Design review of a minibinder against a Bacillota effector-binding domain-containing protein

Target sequence, possibly a single domain of the protein: MDYIATIKELPKCIVYSKRLTVPNYDAYFDVIPAIGEQVTKKYPDLKCAKPEYCFIRYMDGEYKEKDINIEFCEAVEAMEEDFDDIVFKKMDSVQAVSVMHKGPYSELSKAYAFAFDWIEKNGYTVSDSPRENYIDGIWNKEDPKEWLTELQIPIITK

Starting binder, 88 residues: MTIEEFLEKVEEVLKNKITEENVKELVEDIKEVAEDNKNMFEFMRKFKEKLKGMVDKEMSKELKKLMRKYFGNSREGRYFFLYLLYLP

Predicted starting complex, target first:
């Protein structure tokens, strides 16, 4: 698999977010519907942003395969009051390195290795937690070889 | 494939295990989810509960294939599929 790094600007947005620790990558998709349900019960009129932007942030500062601290984020149209363990916040526009990973999530470490190496070699520094945007997955592709994840790593110039 | 063709295939997968009335109600609920984002998760929960104990592993696999094909490219369909992930 050959990786390509590009630079893009991630949008300014309002998100609701939930911080949690999951045992492994497979556990992400078990919890996502429950988070969406939690928010919708509290704010039944709240609409998701258009275009859609839903991502997971890695909070550990390193790639991990077990006991992973993540923050689930979904962009919405309006700021609301925090409740339970759900936080609403504004995320500023930020420059990021984008790397497309085609394949199973167990191979994401290769995409991260490529991206961090590229960042260092091209005169950038990581400025914030990496984001994973799941474009294709189990919901629309049966074969894990066809899954598509965009890795987005915020950067600044050294 | 049209939405009507999709719903016909769903009925075929389910017809051996649940009543014709329950299949029709389920199909109408799927159609409503595609049209009403406001009540998406409440509907998904109702839908999951209707399937509970009614589908075997083969039926679940075929239903997931159909959901992928017709709803896999929308946010609502993605969340709907993930709700069904716990089926056998």
């Amino acid at each position: 698999m050959d990786y390509i790094a590009t630079i893009k600007e991630l949008p300014k947005c309002i998100v609701y977010s939930k911080r949690l620790t999951v045992p492994n990558y497979d556990a992400y998709f078990d919890v996502i519907p429950a988070i969406g349900e939690q928010v919708t019960k509290k704010y039944p009129d709240l609409k998701c942003a258009k275009p859609e932007y839903c991502f997971i942030r890695y909070m550990d500062g390193e790639y991990k395969e077990k006991d992973i601290n993540i923050e689930f984020c979904e962009a919405v149209e309006a700021m609301e009051e925090d409740f339970d363990d759900i936080v609403f916040k504004k995320m500023d526009s930020v420059q990021a390195v984008s790397v497309m990973h085609k394949g199973p999530y167990s191979e994401l470490s290769k995409a991260y290795a490529f991206a961090f190496d590229w960042i260092e070699k091209n005169g950038y520094t990581v400025s914030d937690s990496p984001r994973e945007n799941y474009i294709d997955g189990i919901w629309n592709k049966e074969d894990p070889k066809e899954w598509l994840t965009e890795l987005q790593i915020p950067i600044i110039t050294k | 494939m049209t939405i009507e063709e999709f719903l016909e295939k769903v009925e075929e997968v389910l017809k051996n295990k649940i009543t014709e009335e329950n299949v029709k109600e389920l199909v109408e609920d799927i159609k409503e989810v595609a049209e009403d984002n406001k009540n998406m998760f409440e509907f998904m929960r109702k839908f999951k509960e209707k399937l509970k104990g009614m589908v075997d592993k083969e039926m679940s696999k075929e239903l997931k294939k159909l959901m992928r094909k017709y709803f896999g490219n929308s946010r609502e369909g993605r969340y709907f599929f993930l709700y069904l992930l716990y089926l056998p």

The site on this effector-binding domain-containing protein comprised a helical stretch from F29 to T40, an acidic patch at E52 and E74, and a loop from I138 to E142. Binder helix 3 met the target helix through F41 and R45, helix 4 reached the loop through R68, and helix 5 spanned all three regions. All structures and outcomes here were computed rather than measured, and real binding may differ.

In round 1, the predicted effect of R45D+R68N was much weaker binding. Binder R45 had formed a salt bridge with target E37, while binder R68 had hydrogen-bonded to the backbone of target I138 and lain along W139 to E142. The variant could not be placed reliably. Aspartate may have repelled E37, and asparagine may have been too short for the loop.

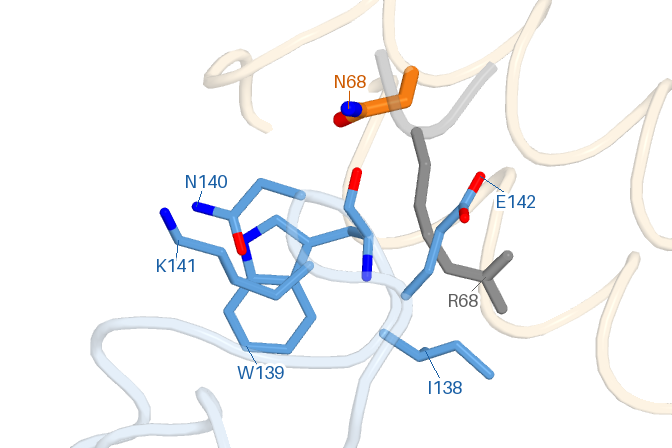
R68N beside target I138 to E142, with the old side chain gray, the new one orange and target residues blue. Here and below, any dashes link polar atoms that lie close in one sampled model; the description keeps to bonds found in a majority of the models.

With F41W+R78V in place in round 2, predicted binding was far weaker than for the reference, the best design so far and still the starting one. Binder F41 had rested against target G36, E37 and T40, and binder R78 had paired with target E52 and leaned on W139. No dependable pose emerged. Tryptophan may have crowded the helix surface, and valine could not supply a salt bridge.

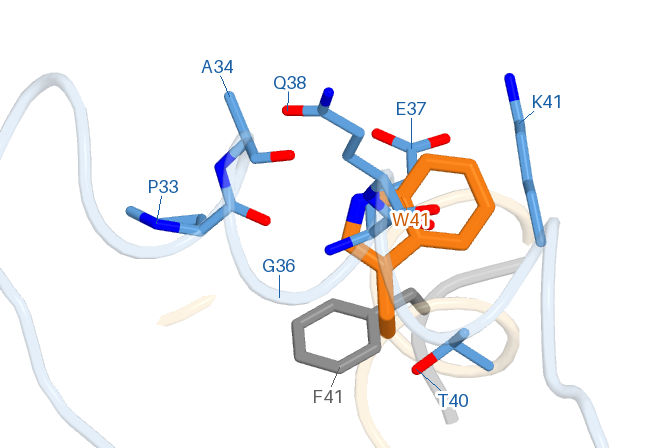
F41W, overlaid on the earlier pose, near target G36, E37 and T40.

When introduced in round 3, K38A+Y86N improved predicted binding. Binder K38, in helix 3, had only grazed target T40, P44 and D45, and alanine made no lasting contact. In the binder's tail, Y86 had lain against target D30, which asparagine merely brushed. The contacts did not explain the gain, though they suggested that neither large side chain was needed. Both mutations entered the reference.

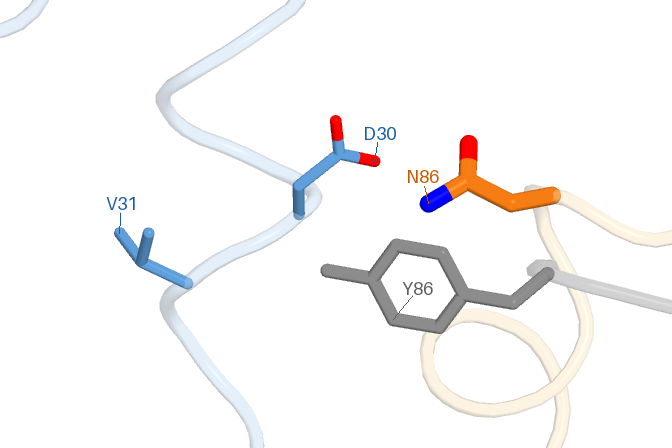
Y86N beside target D30 and V31.

Round 4 tried R78K+L82A, computed to be a much worse binder, with no trustworthy pose. In helix 5, R78 had engaged target E52 and W139, and L82 had covered target F29, I32 and P33. Lysine kept the charge but lacked arginine's flat guanidinium group, while alanine probably left the hydrophobic patch poorly covered. Either could have caused the loss.

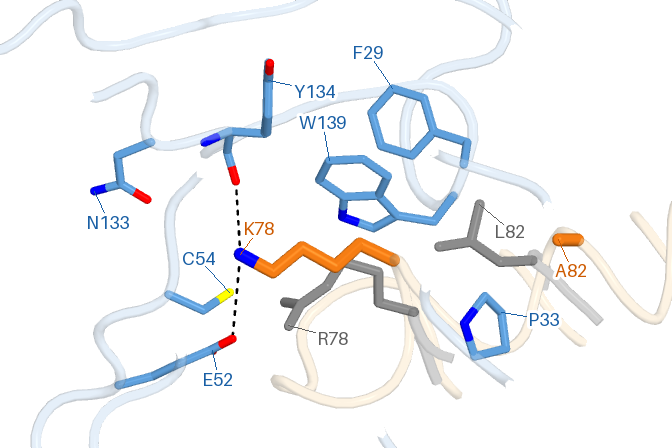
R78K+L82A among target F29, P33, E52 and W139.

In round 5, the expected effect of F41Y+F81M+L85V was a large drop in binding. In helix 5, F81 had touched target I138 and W139, and L85 had touched I138. The new contacts were uncertain. The added hydroxyl at binder position 41 may have fitted poorly near target G36, and methionine removed a ring beside W139, but no mutation was tested alone.

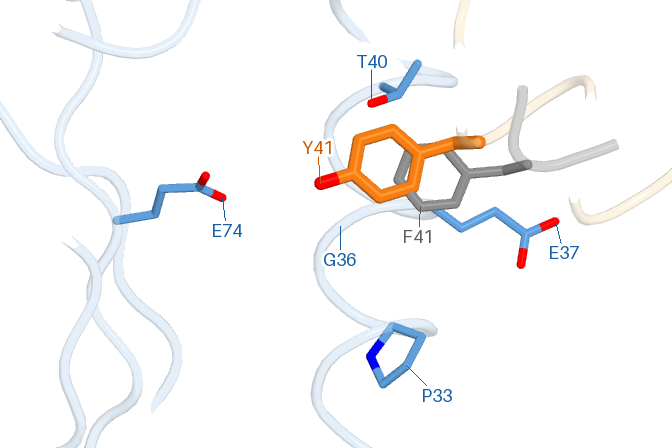
F41Y near target P33, G36, E37 and T40.

With R68E+N86P in round 6, modelled binding fell far below the reference, and the binder found no convincing position. Glutamate could not donate R68's hydrogen bond to the backbone of target I138, and it may have been repelled by target E142. Proline replaced a residue only loosely touching target D30 and may have constrained the binder's tail.

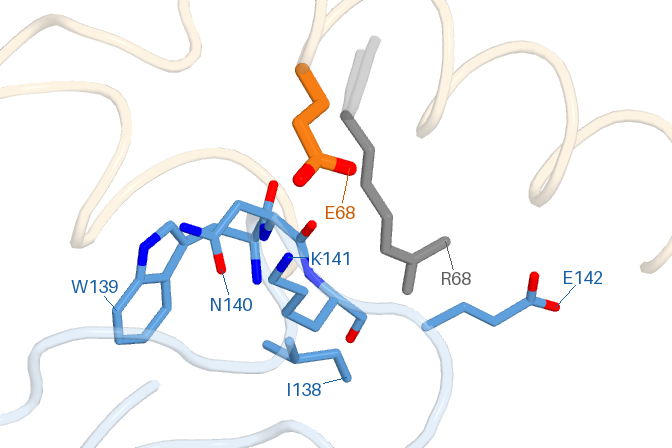
R68E, overlaid on the earlier pose, beside target I138 to E142.

Introduced in round 7, F41H+F81M severely impaired predicted binding and left the pose unresolved. Histidine offered a smaller, more polar ring to target G36, E37 and T40, while methionine offered a flexible chain to target I138 and W139. Since round 5 also contained F81M, that mutation could have accounted for both losses, as could the changes at binder F41.

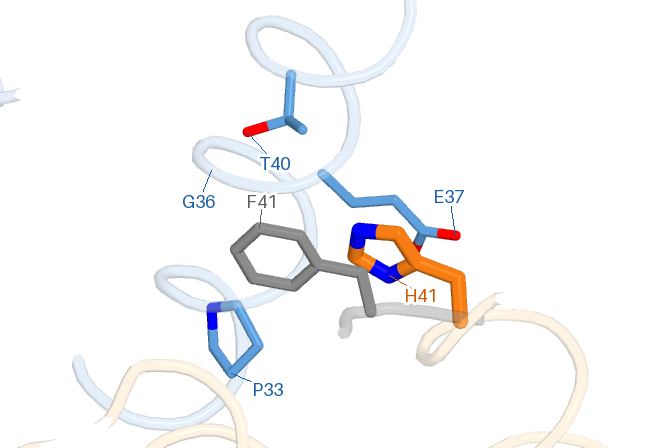
F41H, overlaid on the earlier pose, near target P33, G36, E37 and T40.

Round 8 tried R68K+R75N+L82A, predicted to be a far poorer binder. Binder R75, in helix 5, had bridged to target E74 and lain against C48 and E52. No reliable arrangement remained to inspect. Asparagine removed a charge facing the acidic patch, alanine again reduced hydrophobic bulk, and lysine may have followed the target loop less well than arginine.

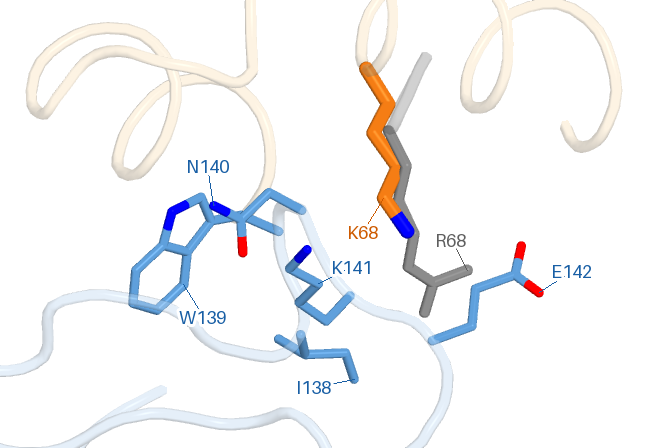
R68K beside target I138 to E142.

In round 9, the predicted effect of N39L+L82Y was stronger binding. Binder position 39, in helix 3, had no persistent target contact before or after. Binder Y82 kept leucine's contacts with target F29, I32 and P33 and also reached W139, so the larger ring plausibly filled the space between helix and loop better, although N39L could have helped indirectly. Binder A38 now met target P44, binder N73 replaced G72 as the hydrogen-bond partner of target N140, and binder R45 lost its salt bridge. This variant became the reference.

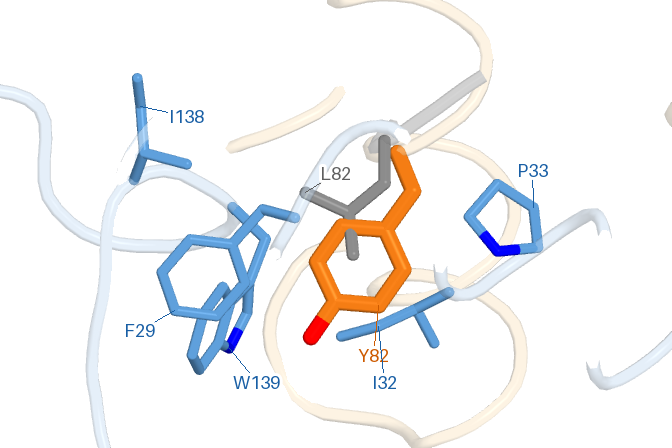
L82Y among target F29, I32, P33 and W139.

With Y79E+F81M in round 10, binding was expected to be much weaker than for the reference. Binder Y79, in helix 5, had covered target I32 and P33 and hydrogen-bonded to E74, whereas glutamate scarcely reached P33. Binder M81 kept target W139 but lost I138, and binder A38 left target P44. Reduced hydrophobic packing and a negative charge near the acidic patch were plausible causes.

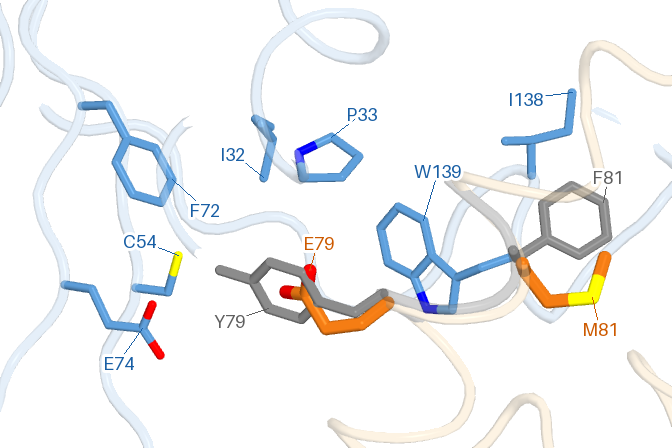
Y79E+F81M among target I32, P33, E74, I138 and W139.

When introduced in round 11, R68N+F81E sharply reduced predicted binding, and no credible complex resulted. Both original binder residues had held target I138 and W139. Asparagine probably lacked the reach of arginine, and glutamate would have put a charge against nonpolar side chains.

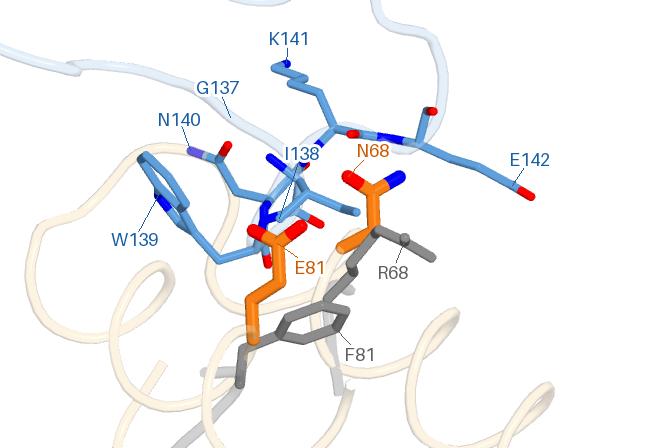
R68N+F81E, overlaid on the earlier pose, beside target G137 to E142.

Round 12 tried R75K+Y83K, modelled as a much worse binder whose placement was uncertain. Binder Y83, in helix 5, had touched target P33 and hydrogen-bonded to E37. Lysine there may have suited the nonpolar proline poorly, and at binder position 75 it may not have reproduced arginine's geometry against target E74.

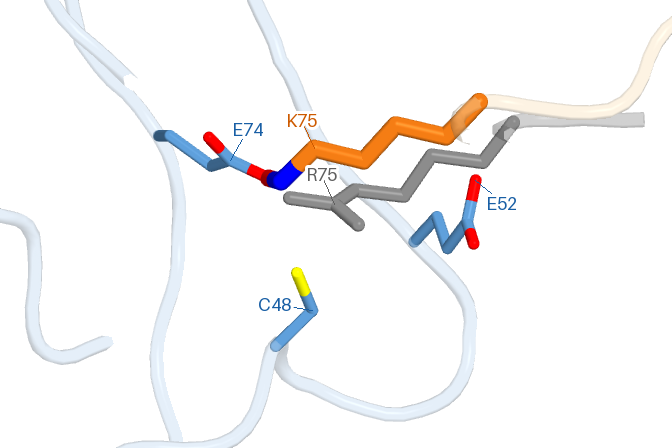
R75K near target C48, E52 and E74.

In round 13, the computed effect of A38R+F81Y was much weaker binding. Binder R38 still met target P44, and binder Y81 still met target I138 and W139. Binder R68, however, exchanged its hydrogen bond to the I138 backbone for a salt bridge with target E142. The added hydroxyl may have disturbed the fit at this loop, but the largely preserved contacts did not clearly explain so large a loss.

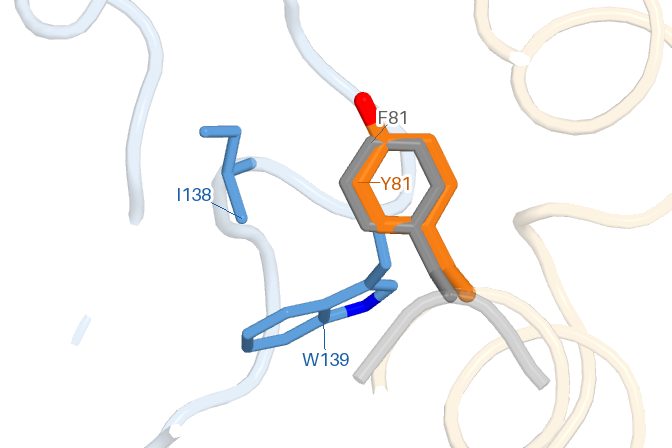
F81Y beside target I138 and W139.

With N16G+Y83M+L85V in round 14, predicted binding was stronger than for the reference. Binder position 16 lay in a loop without lasting target contact. Binder M83 kept target P33 but gave up the hydrogen bond to E37, while binder V85 kept target I138 and added F29. Elsewhere, binder M44 met target P33, binder R45 regained its bridge to target E37, and binder N86 hydrogen-bonded to target D30. Binder Y79 lost its bond to target E74, and binder Y82 lost target W139.

The smaller side chains may have let the binder settle better against the target helix. All three mutations were carried forward, and the presence of L85V among them suggested that round 5 had suffered mainly from its other mutations.

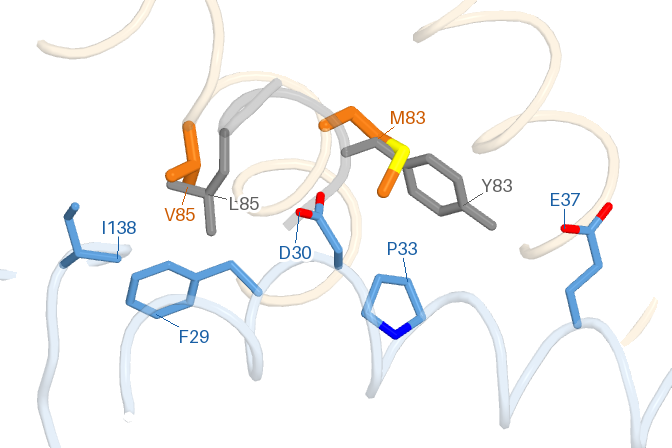
Y83M+L85V among target F29, D30, P33, E37 and I138.

Introduced in round 15, A38V+R78Q greatly impaired modelled binding, leaving no secure pose. Valine added a branched side chain where binder A38 had met target P44. Glutamine could still form hydrogen bonds but lacked the charge that had paired binder R78 with target E52, which seemed the likelier cost.

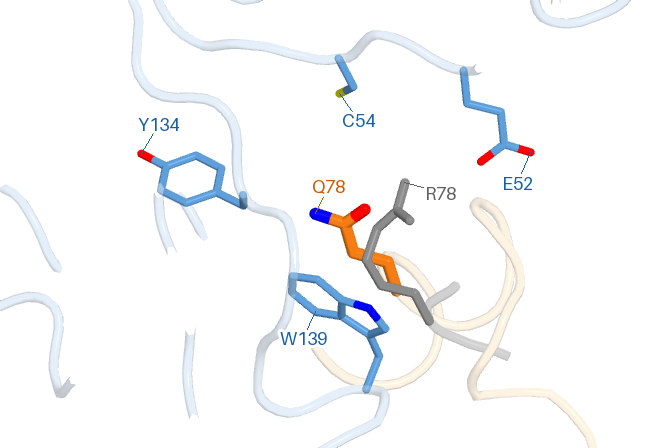
R78Q near target E52, C54, Y134 and W139.

Round 16 tried R78N+Y82F, expected to be a far worse binder, and its contacts could not be assigned. Phenylalanine retained a ring for target F29, I32 and P33, whereas asparagine gave up both length and charge near target E52. That pointed toward R78N, without excluding a role for the tyrosine hydroxyl.

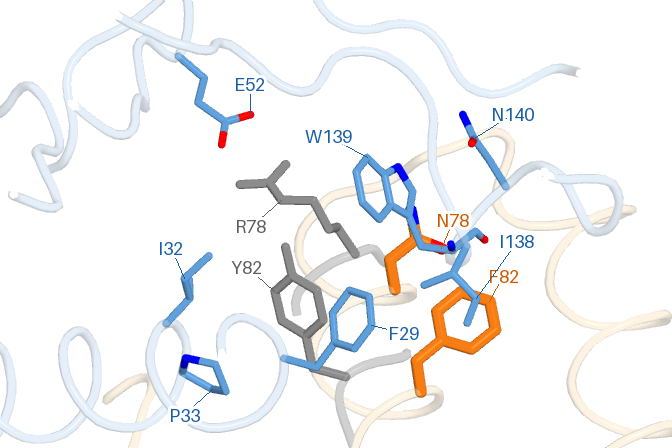
R78N+Y82F, overlaid on the earlier pose, among target F29, I32, P33, E52 and W139.

In round 17, the predicted effect of F41L+R78G was much weaker binding, with no settled pose. Leucine removed the flat ring that had lain across target P33, G36, E37 and T40. Glycine removed the side chain serving target E52 and W139 and may also have destabilized binder helix 5.

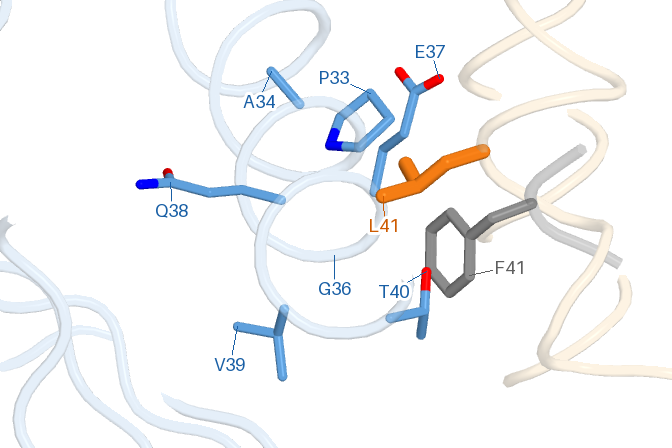
F41L, overlaid on the earlier pose, near target P33, G36, E37 and T40.

The best design came from round 14 and carried N16G+K38A+N39L+L82Y+Y83M+L85V+Y86N. It was predicted to bind far better than the start, with a confidently modelled interface.

Final sequence: MTIEEFLEKVEEVLKGKITEENVKELVEDIKEVAEDNALMFEFMRKFKEKLKGMVDKEMSKELKKLMRKYFGNSREGRYFFYMLVNLP

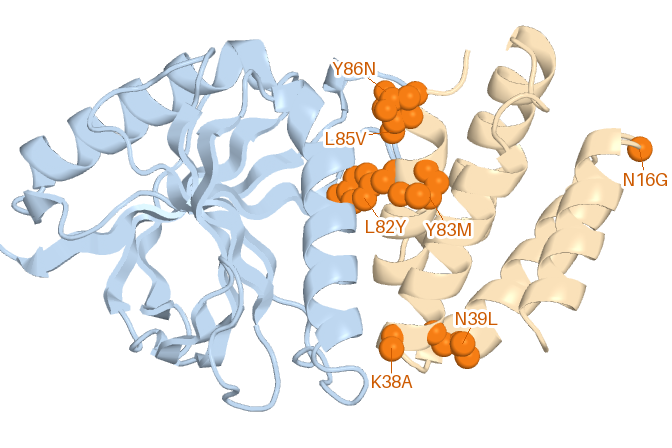
The final complex, with the target pale blue, the binder pale orange and side chains that differ from the start as orange spheres.

The predictions favored arginine at binder positions 75 and 78, facing target E74 and E52, and at binder position 68, following the target loop and bonding to the I138 backbone. They also favored binder F41 against the target helix and binder F81 against target I138 and W139. Every variant that altered one of these fared far worse, though always with other mutations present, so their individual importance remained an inference.

Around target F29, I32 and P33, the predictions favored hydrophobic coverage, supplied by binder Y79, Y82, M83 and V85, while the hydrogen bonds from binder positions 79 and 83 appeared dispensable. Small residues sufficed at the rim, at binder positions 38 and 86. The changes to avoid, on this evidence, were acidic side chains near the target's glutamates, alanine at binder position 82, and replacement of the central arginines or phenylalanines, even by lysine or tyrosine.